Engineer: The target is an endonuclease from Flavobacteriaceae, or possibly one domain of it. Its sequence is: MKTSYTYIISNKYRTTFYTGVTSNLSKRITEHQNGIGSEFTKKYNLKDLVYYEEFTDINQAIAREKQIKNWKKKWKLNLIKEKNPFLTTLQIM

The starting design is an 88-residue minibinder: MSELERLIEEIIREEPDFPLPVAFGTAGAVYARAKGLDPEEVVAEVAAVLREYEATGRAEPFSEDELFEMLMTLLDDEDDVREVLARL

Predicted starting complex, target first:
């Protein structure tokens, strides 16, 4: 079974958000936490997972990522808060 | 020292690797949230603190790219940033 994820990470102030796609969420979040990632995620020190969605088709995850990244912060926050109302760092098991 | 300036200094200390524009924009966003204001409503106050930093030598004058970065950090909307920059 191939699983793909659309995810959102943030800084400790919860003021900046990055949306990404991966087939290995645990590895990707560990990379972010170690300062490995895009110039954007490194510049803003984005390490905390706050939201993710699971898909069986990577093209759906990519389409979802493109949709969310164009949203205003307020709309991104509304989406996140539906499942993570306190914007806590989510743990991946 | 104003509440916003204290927050800017706190973020600079906590995040020494932040570019200064990112520190100003982040502080503005935290400040707006704490006041229950939209980020657009605090732009003038953030800009005033920046001008004081420039005038006292605590920061070099921001380039256009640095101002864009600060405002993108604060507003998170390129159209809003471009509109604000047109008025500055």
């Amino acid at each position: 079974m191939k699983t793909s994820y659309t995810y959102i990470i943030s800084n400790k102030y919860r003021t900046t958000f990055y949306t990404g796609v991966t087939s290995n969420l645990s590895k990707r979040i560990t990379e972010h936490q170690n300062g490995i990632g895009s110039e954007f995620t490194k510049k803003y020190n984005l390490k905390d997972l706050v939201y993710y969605e699971e898909f069986t088709d990577i093209n759906q995850a990519i389409a979802r990522e493109k949709q969310i990244k164009n949203w205003k912060k307020k709309w991104k926050l509304n989406l996140i808060k539906e499942k993570n109302p306190f914007l806590t760092t989510l743990q991946i098991m | 020292m104003s509440e916003l300036e204290r927050l800017i200094e706190e973020i600079i200390r906590e995040e020494p690797d932040f570019p200064l524009p990112v520190a100003f924009g982040t502080a503005g966003a935290v400040y707006a949230r704490a006041k229950g204001l939209d980020p657009e409503e605090v732009v003038a106050e953030v800009a005033a603190v920046l001008r004081e930093y420039e005038a006292t030598g605590r920061a070099e004058p921001f380039s256009e790219d640095e101002l864009f970065e600060m405002l993108m950090t604060l507003l998170d909307d390129e159209d809003d940033v471009r509109e604000v920059l047109a008025r500055l």

Where do they meet?

Analyst: The site includes a target loop carrying K12, Y13, R14 and T15, the helical residues K43 and Y44 with neighbouring N45, and K72 and K73. The binder faces it with helices 1, 2 and 4 and nearby loops. Every structure and binding effect here is a computed prediction, not a laboratory measurement.

Engineer: The first trial is T26D, in binder helix 2. Relative to the starting design, would it be expected to raise or lower binding?

Analyst: Lower it, most likely, and by a lot. Binder T26 rests against target Y13, whereas the aspartate variant cannot be placed reliably on the target. A charge may be poorly tolerated against that aromatic ring. The starting design remains the current lead.

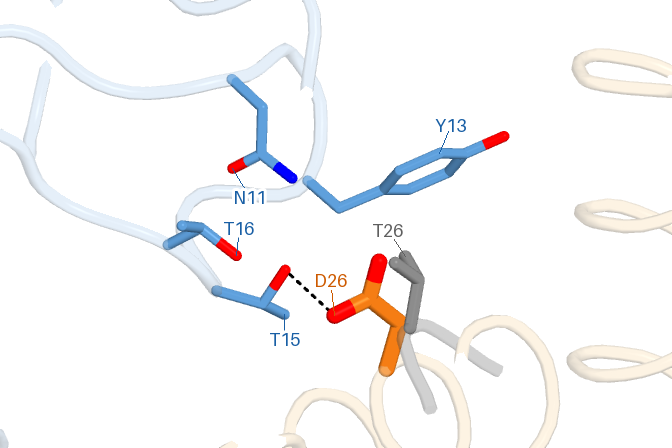
T26D is shown with the old side chain in gray, the new one in orange, and target N11, Y13, T15 and T16 in blue. The close-ups each come from a single predicted structure, whose polar contacts are dashed; a bond that most other predictions lack is treated as absent in the text.

Engineer: Does E15K, in the loop after binder helix 1, leave binding unchanged?

Analyst: No, predicted binding drops steeply. The glutamate lies against target Y13 and hydrogen-bonds to target N45, but with lysine no dependable arrangement of the complex emerges. One possible cause is repulsion from target K12 nearby.

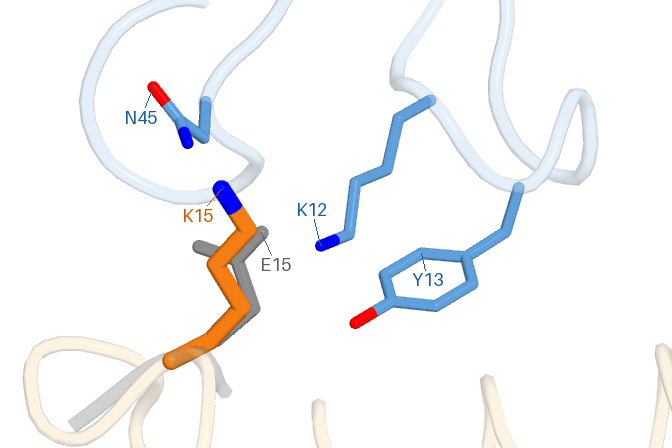
E15K is overlaid on the earlier design's pose, beside target K12, Y13 and N45.

Engineer: How would you classify the effect of D76Q, in the loop after binder helix 4, on affinity: enhancing, neutral or detrimental?

Analyst: Neutral, as modelled. Glutamine keeps the aspartate's contact with target K73 and adds a hydrogen bond to the backbone of target T15. The extra bond brings no evident benefit, and the mutation is not kept.

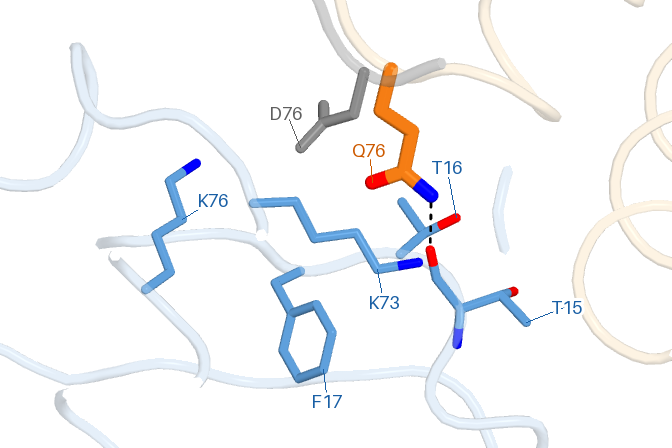
D76Q is shown with target T15, T16, F17, K73 and K76.

Engineer: Would T26L be expected to raise or lower binding compared with the current lead?

Analyst: Lower it sharply, most likely. Threonine's contact with target Y13 gives way to a complex too uncertain to interpret. Leucine is uncharged, so charge alone cannot explain both results here. The position may need threonine's compact, branched shape.

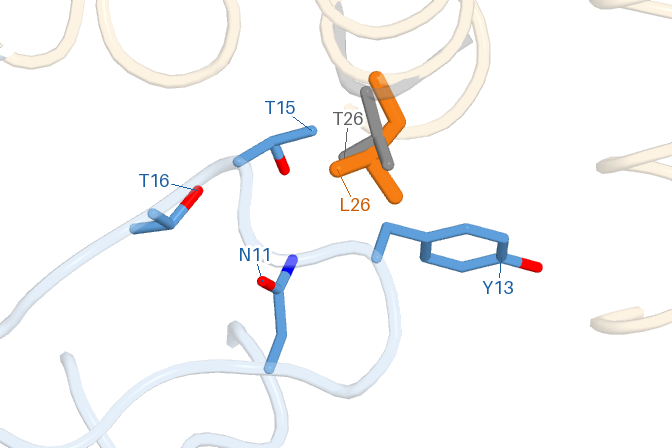
T26L appears among target N11, Y13, T15 and T16.

Engineer: Does T73I, in binder helix 4, leave binding unchanged?

Analyst: No, predicted binding goes up. Isoleucine gives up threonine's hydrogen bond to target Y44 but still sits against the ring, and its backbone hydrogen-bonds to target K73. Elsewhere, binder E69 gains a hydrogen bond to target Y44, binder D76 gains one to the backbone of target K73, and binder T26 reaches target T15. Binder V22 loses contact with target K43, and binder R33 loses its bond to the backbone of target R14.

A nonpolar side chain plausibly suits the ring better while the glutamate takes over the hydrogen bonding. T73I is carried forward in the current lead.

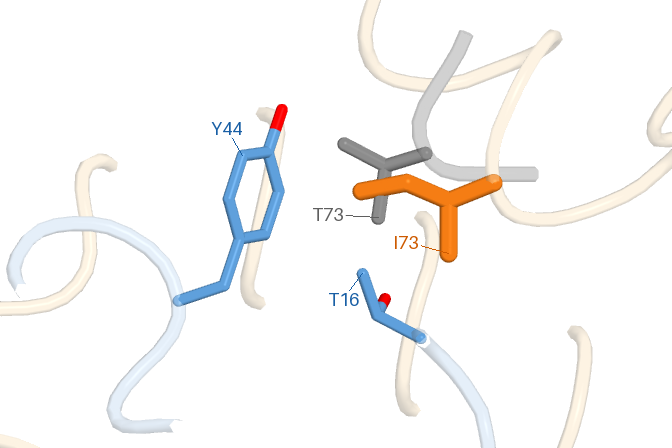
T73I is shown beside target T16 and Y44.

Engineer: On this new background, is T26D enhancing, neutral or detrimental?

Analyst: Strongly detrimental in the prediction. The threonine now touches both Y13 and T15 of the target. Aspartate stays against T15 and hydrogen-bonds to it, but loses Y13. The new bond apparently cannot repay the lost ring contact and the cost of stripping water from a charged group.

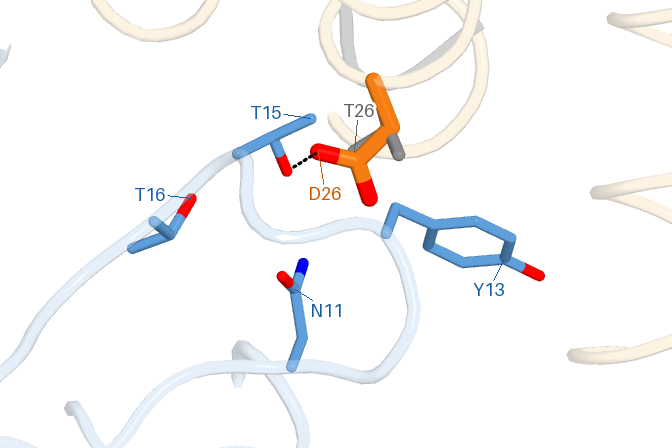
T26D is drawn with target N11, Y13, T15 and T16.

Engineer: Should E69N, in binder helix 4, raise or lower binding?

Analyst: Lower it greatly, the prediction says. Binder E69 forms a salt bridge with target K43 and a hydrogen bond with target Y44. Asparagine only grazes K43, probably because it lacks both the reach and the negative charge.

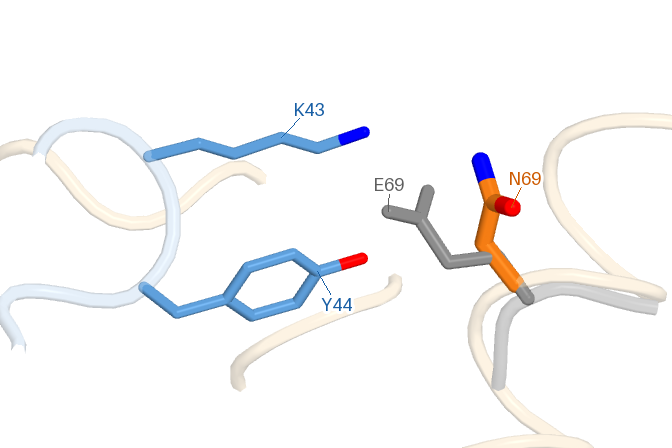
E69N is shown with target K43 and Y44.

Engineer: Does binding stay the same with E14Y, in binder helix 1?

Analyst: No, computed binding falls a long way. The glutamate makes a salt bridge to target K12 and a hydrogen bond to target Y13, while tyrosine merely brushes Y13. Binder E15 picks up a hydrogen bond to that target tyrosine, but this seems a poor replacement for the charge pair.

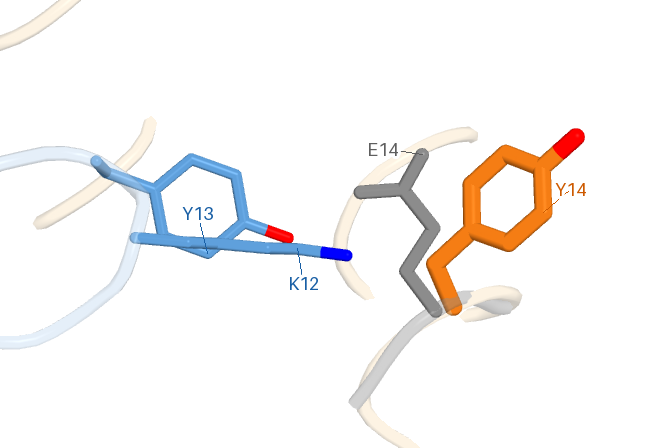
E14Y appears next to target K12 and Y13.

Engineer: How would you classify the effect of I73V on affinity?

Analyst: Detrimental, as predicted against the current lead. Valine still lies against target Y44, but the backbone hydrogen bond to target K73 is gone. With one carbon fewer it may fill the space less well, subtly changing how the helix sits.

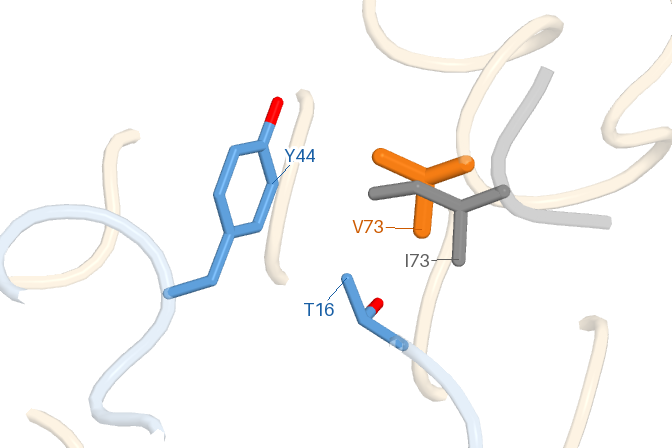
I73V is drawn beside target T16 and Y44.

Engineer: Would A29E, in binder helix 2, be expected to raise or lower binding?

Analyst: Neither; it would likely leave binding about the same. Glutamate keeps alanine's contact with target T15 and adds a salt bridge to target K73. Such pairs often yield little when water competes for both charges, which may apply here. The current lead keeps its alanine.

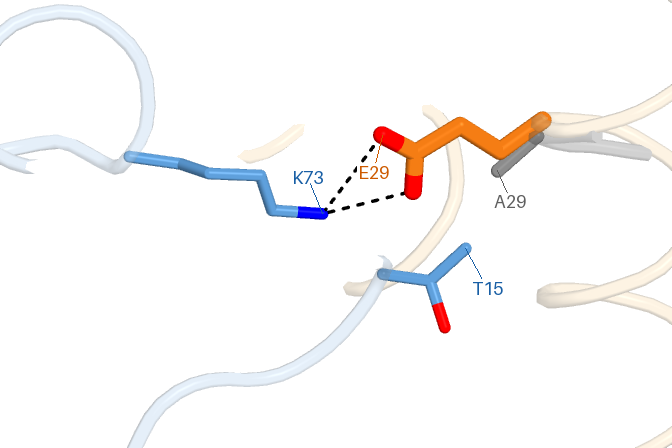
A29E is shown with target T15 and K73.

Engineer: Does I73W leave binding unchanged?

Analyst: No, modelled binding goes down sharply. Tryptophan touches target T16 and F40 as well as Y44, and binder R33 regains its bond to the backbone of target R14. However, the backbone bond from position 73 to target K73 disappears, as does the salt bridge between binder E69 and target K43. The bulky ring may push its neighbours out of position.

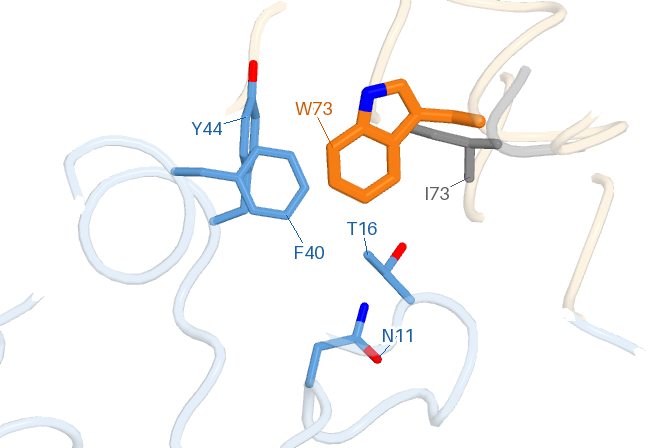
I73W appears among target N11, T16, F40 and Y44.

Engineer: Is E69M enhancing, neutral or detrimental for affinity?

Analyst: Detrimental, with a large predicted loss. The salt bridge to target K43 and hydrogen bond to target Y44 dwindle to glancing contacts. Methionine is roughly as long as glutamate, which suggests that reach is of little use without the carboxylate.

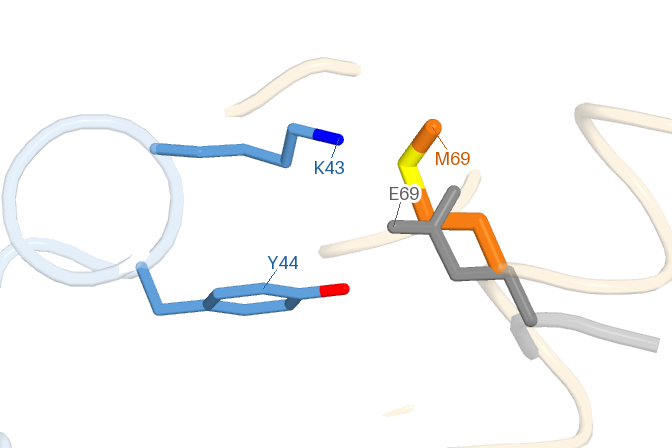
E69M is drawn next to target K43 and Y44.

Engineer: Relative to the current lead, would E15M raise or lower binding?

Analyst: Neither; expected binding is about level, and the mutation is not adopted. Methionine loses the hydrogen bond to target N45 but lies along target K12, Y13 and N45. Packing can apparently stand in for that bond, so lysine's trouble here more likely comes from adding a positive charge than from removing a negative one.

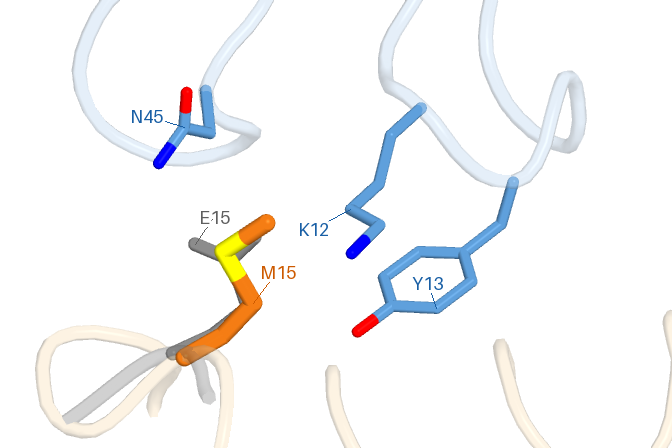
E15M is shown with target K12, Y13 and N45.

Engineer: Is binding unchanged by F18Y, in the loop between binder helices 1 and 2?

Analyst: No, it is predicted to rise. Phenylalanine contacts only target Y44. Tyrosine keeps that contact, also meets target Y13, and hydrogen-bonds to target N11 and the backbone of Y44. Binder E15 also settles against target N45. The added hydroxyl seems to find polar partners without sacrificing the ring's packing. F18Y joins T73I in the current lead.

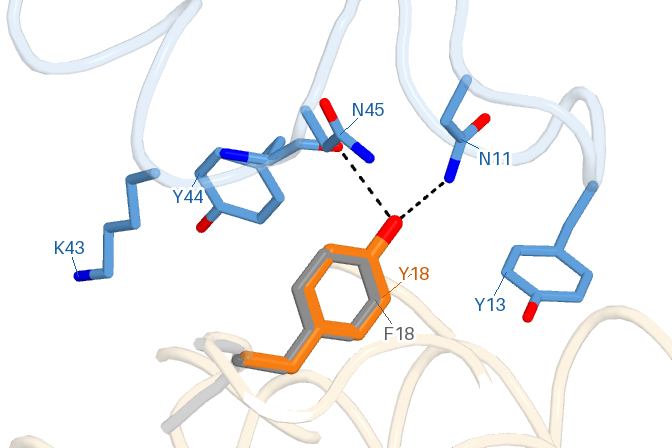
F18Y appears among target N11, Y13, K43, Y44 and N45.

Engineer: Where does I73F fall: enhancing, neutral or detrimental?

Analyst: Heavily detrimental to computed affinity. Phenylalanine keeps target Y44 and reaches target T16, but the backbone bond to target K73 is lost, and binder V30 comes away from target Y13. As with tryptophan, an aromatic ring looks too large here.

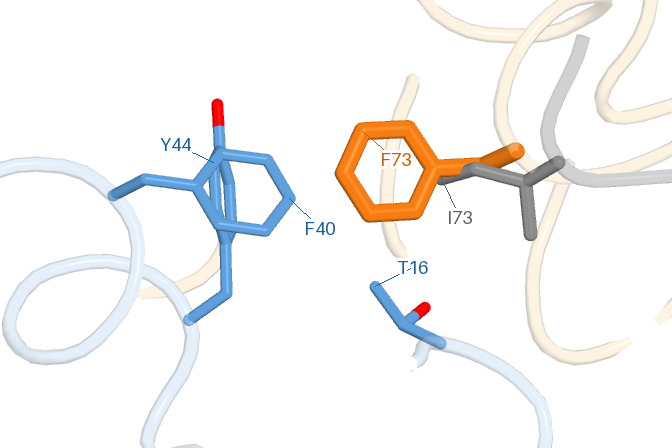
I73F is drawn with target T16, F40 and Y44.

Engineer: Would E69A be expected to raise or lower binding?

Analyst: Lower it substantially, most likely. Alanine makes no lasting contact with the target, so the salt bridge to K43 and the hydrogen bond to Y44 both vanish. Together with asparagine and methionine, this points to a need for the carboxylate.

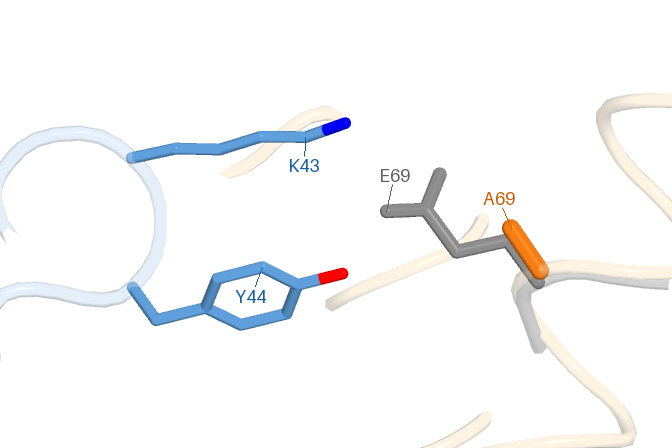
E69A is shown beside target K43 and Y44.

Engineer: Which design comes out best overall?

Analyst: The one carrying F18Y/T73I. It is predicted to bind far better than the start, and its interface is modelled with confidence. Its sequence is: MSELERLIEEIIREEPDYPLPVAFGTAGAVYARAKGLDPEEVVAEVAAVLREYEATGRAEPFSEDELFEMLMILLDDEDDVREVLARL

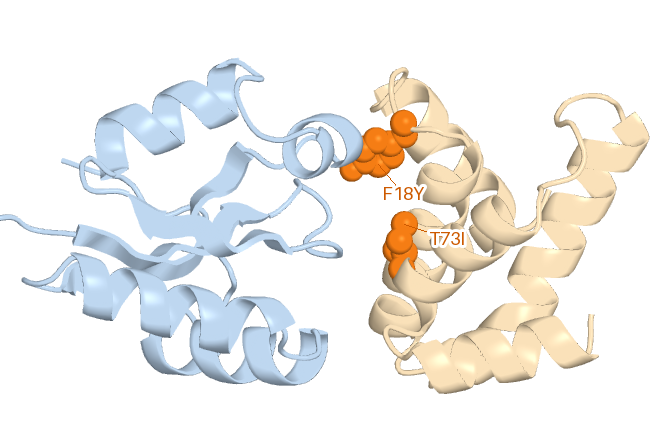
The whole final complex is shown with the target in pale blue, the binder in pale orange and the F18Y/T73I side chains as orange spheres.

Engineer: What does this target want from a binder?

Analyst: The predictions favor close packing around target Y13 and Y44, flanked by acidic partners for the target's lysines. On the binder, that means tyrosine at 18, touching both rings while making hydrogen bonds, and isoleucine at 73, where valine seems too small and threonine too polar. They also favor compact, neutral threonine at 26 and glutamates at 14 and 69, paired with target K12 and K43 respectively.

Binder I11 and V30 against target Y13, binder V22 against target Y44, and binder D77 paired with target K72 also line the modelled interface, though no trial tests them.

The predictions argue against aromatic bulk at binder position 73, aspartate or leucine at 26, lysine at 15, and giving up the glutamate at 14 or 69. Binder positions 15, 29 and 76 accept methionine, glutamate and glutamine respectively, with no expected gain. An added contact seems worth having only when it fits alongside the packing and salt bridges already in place.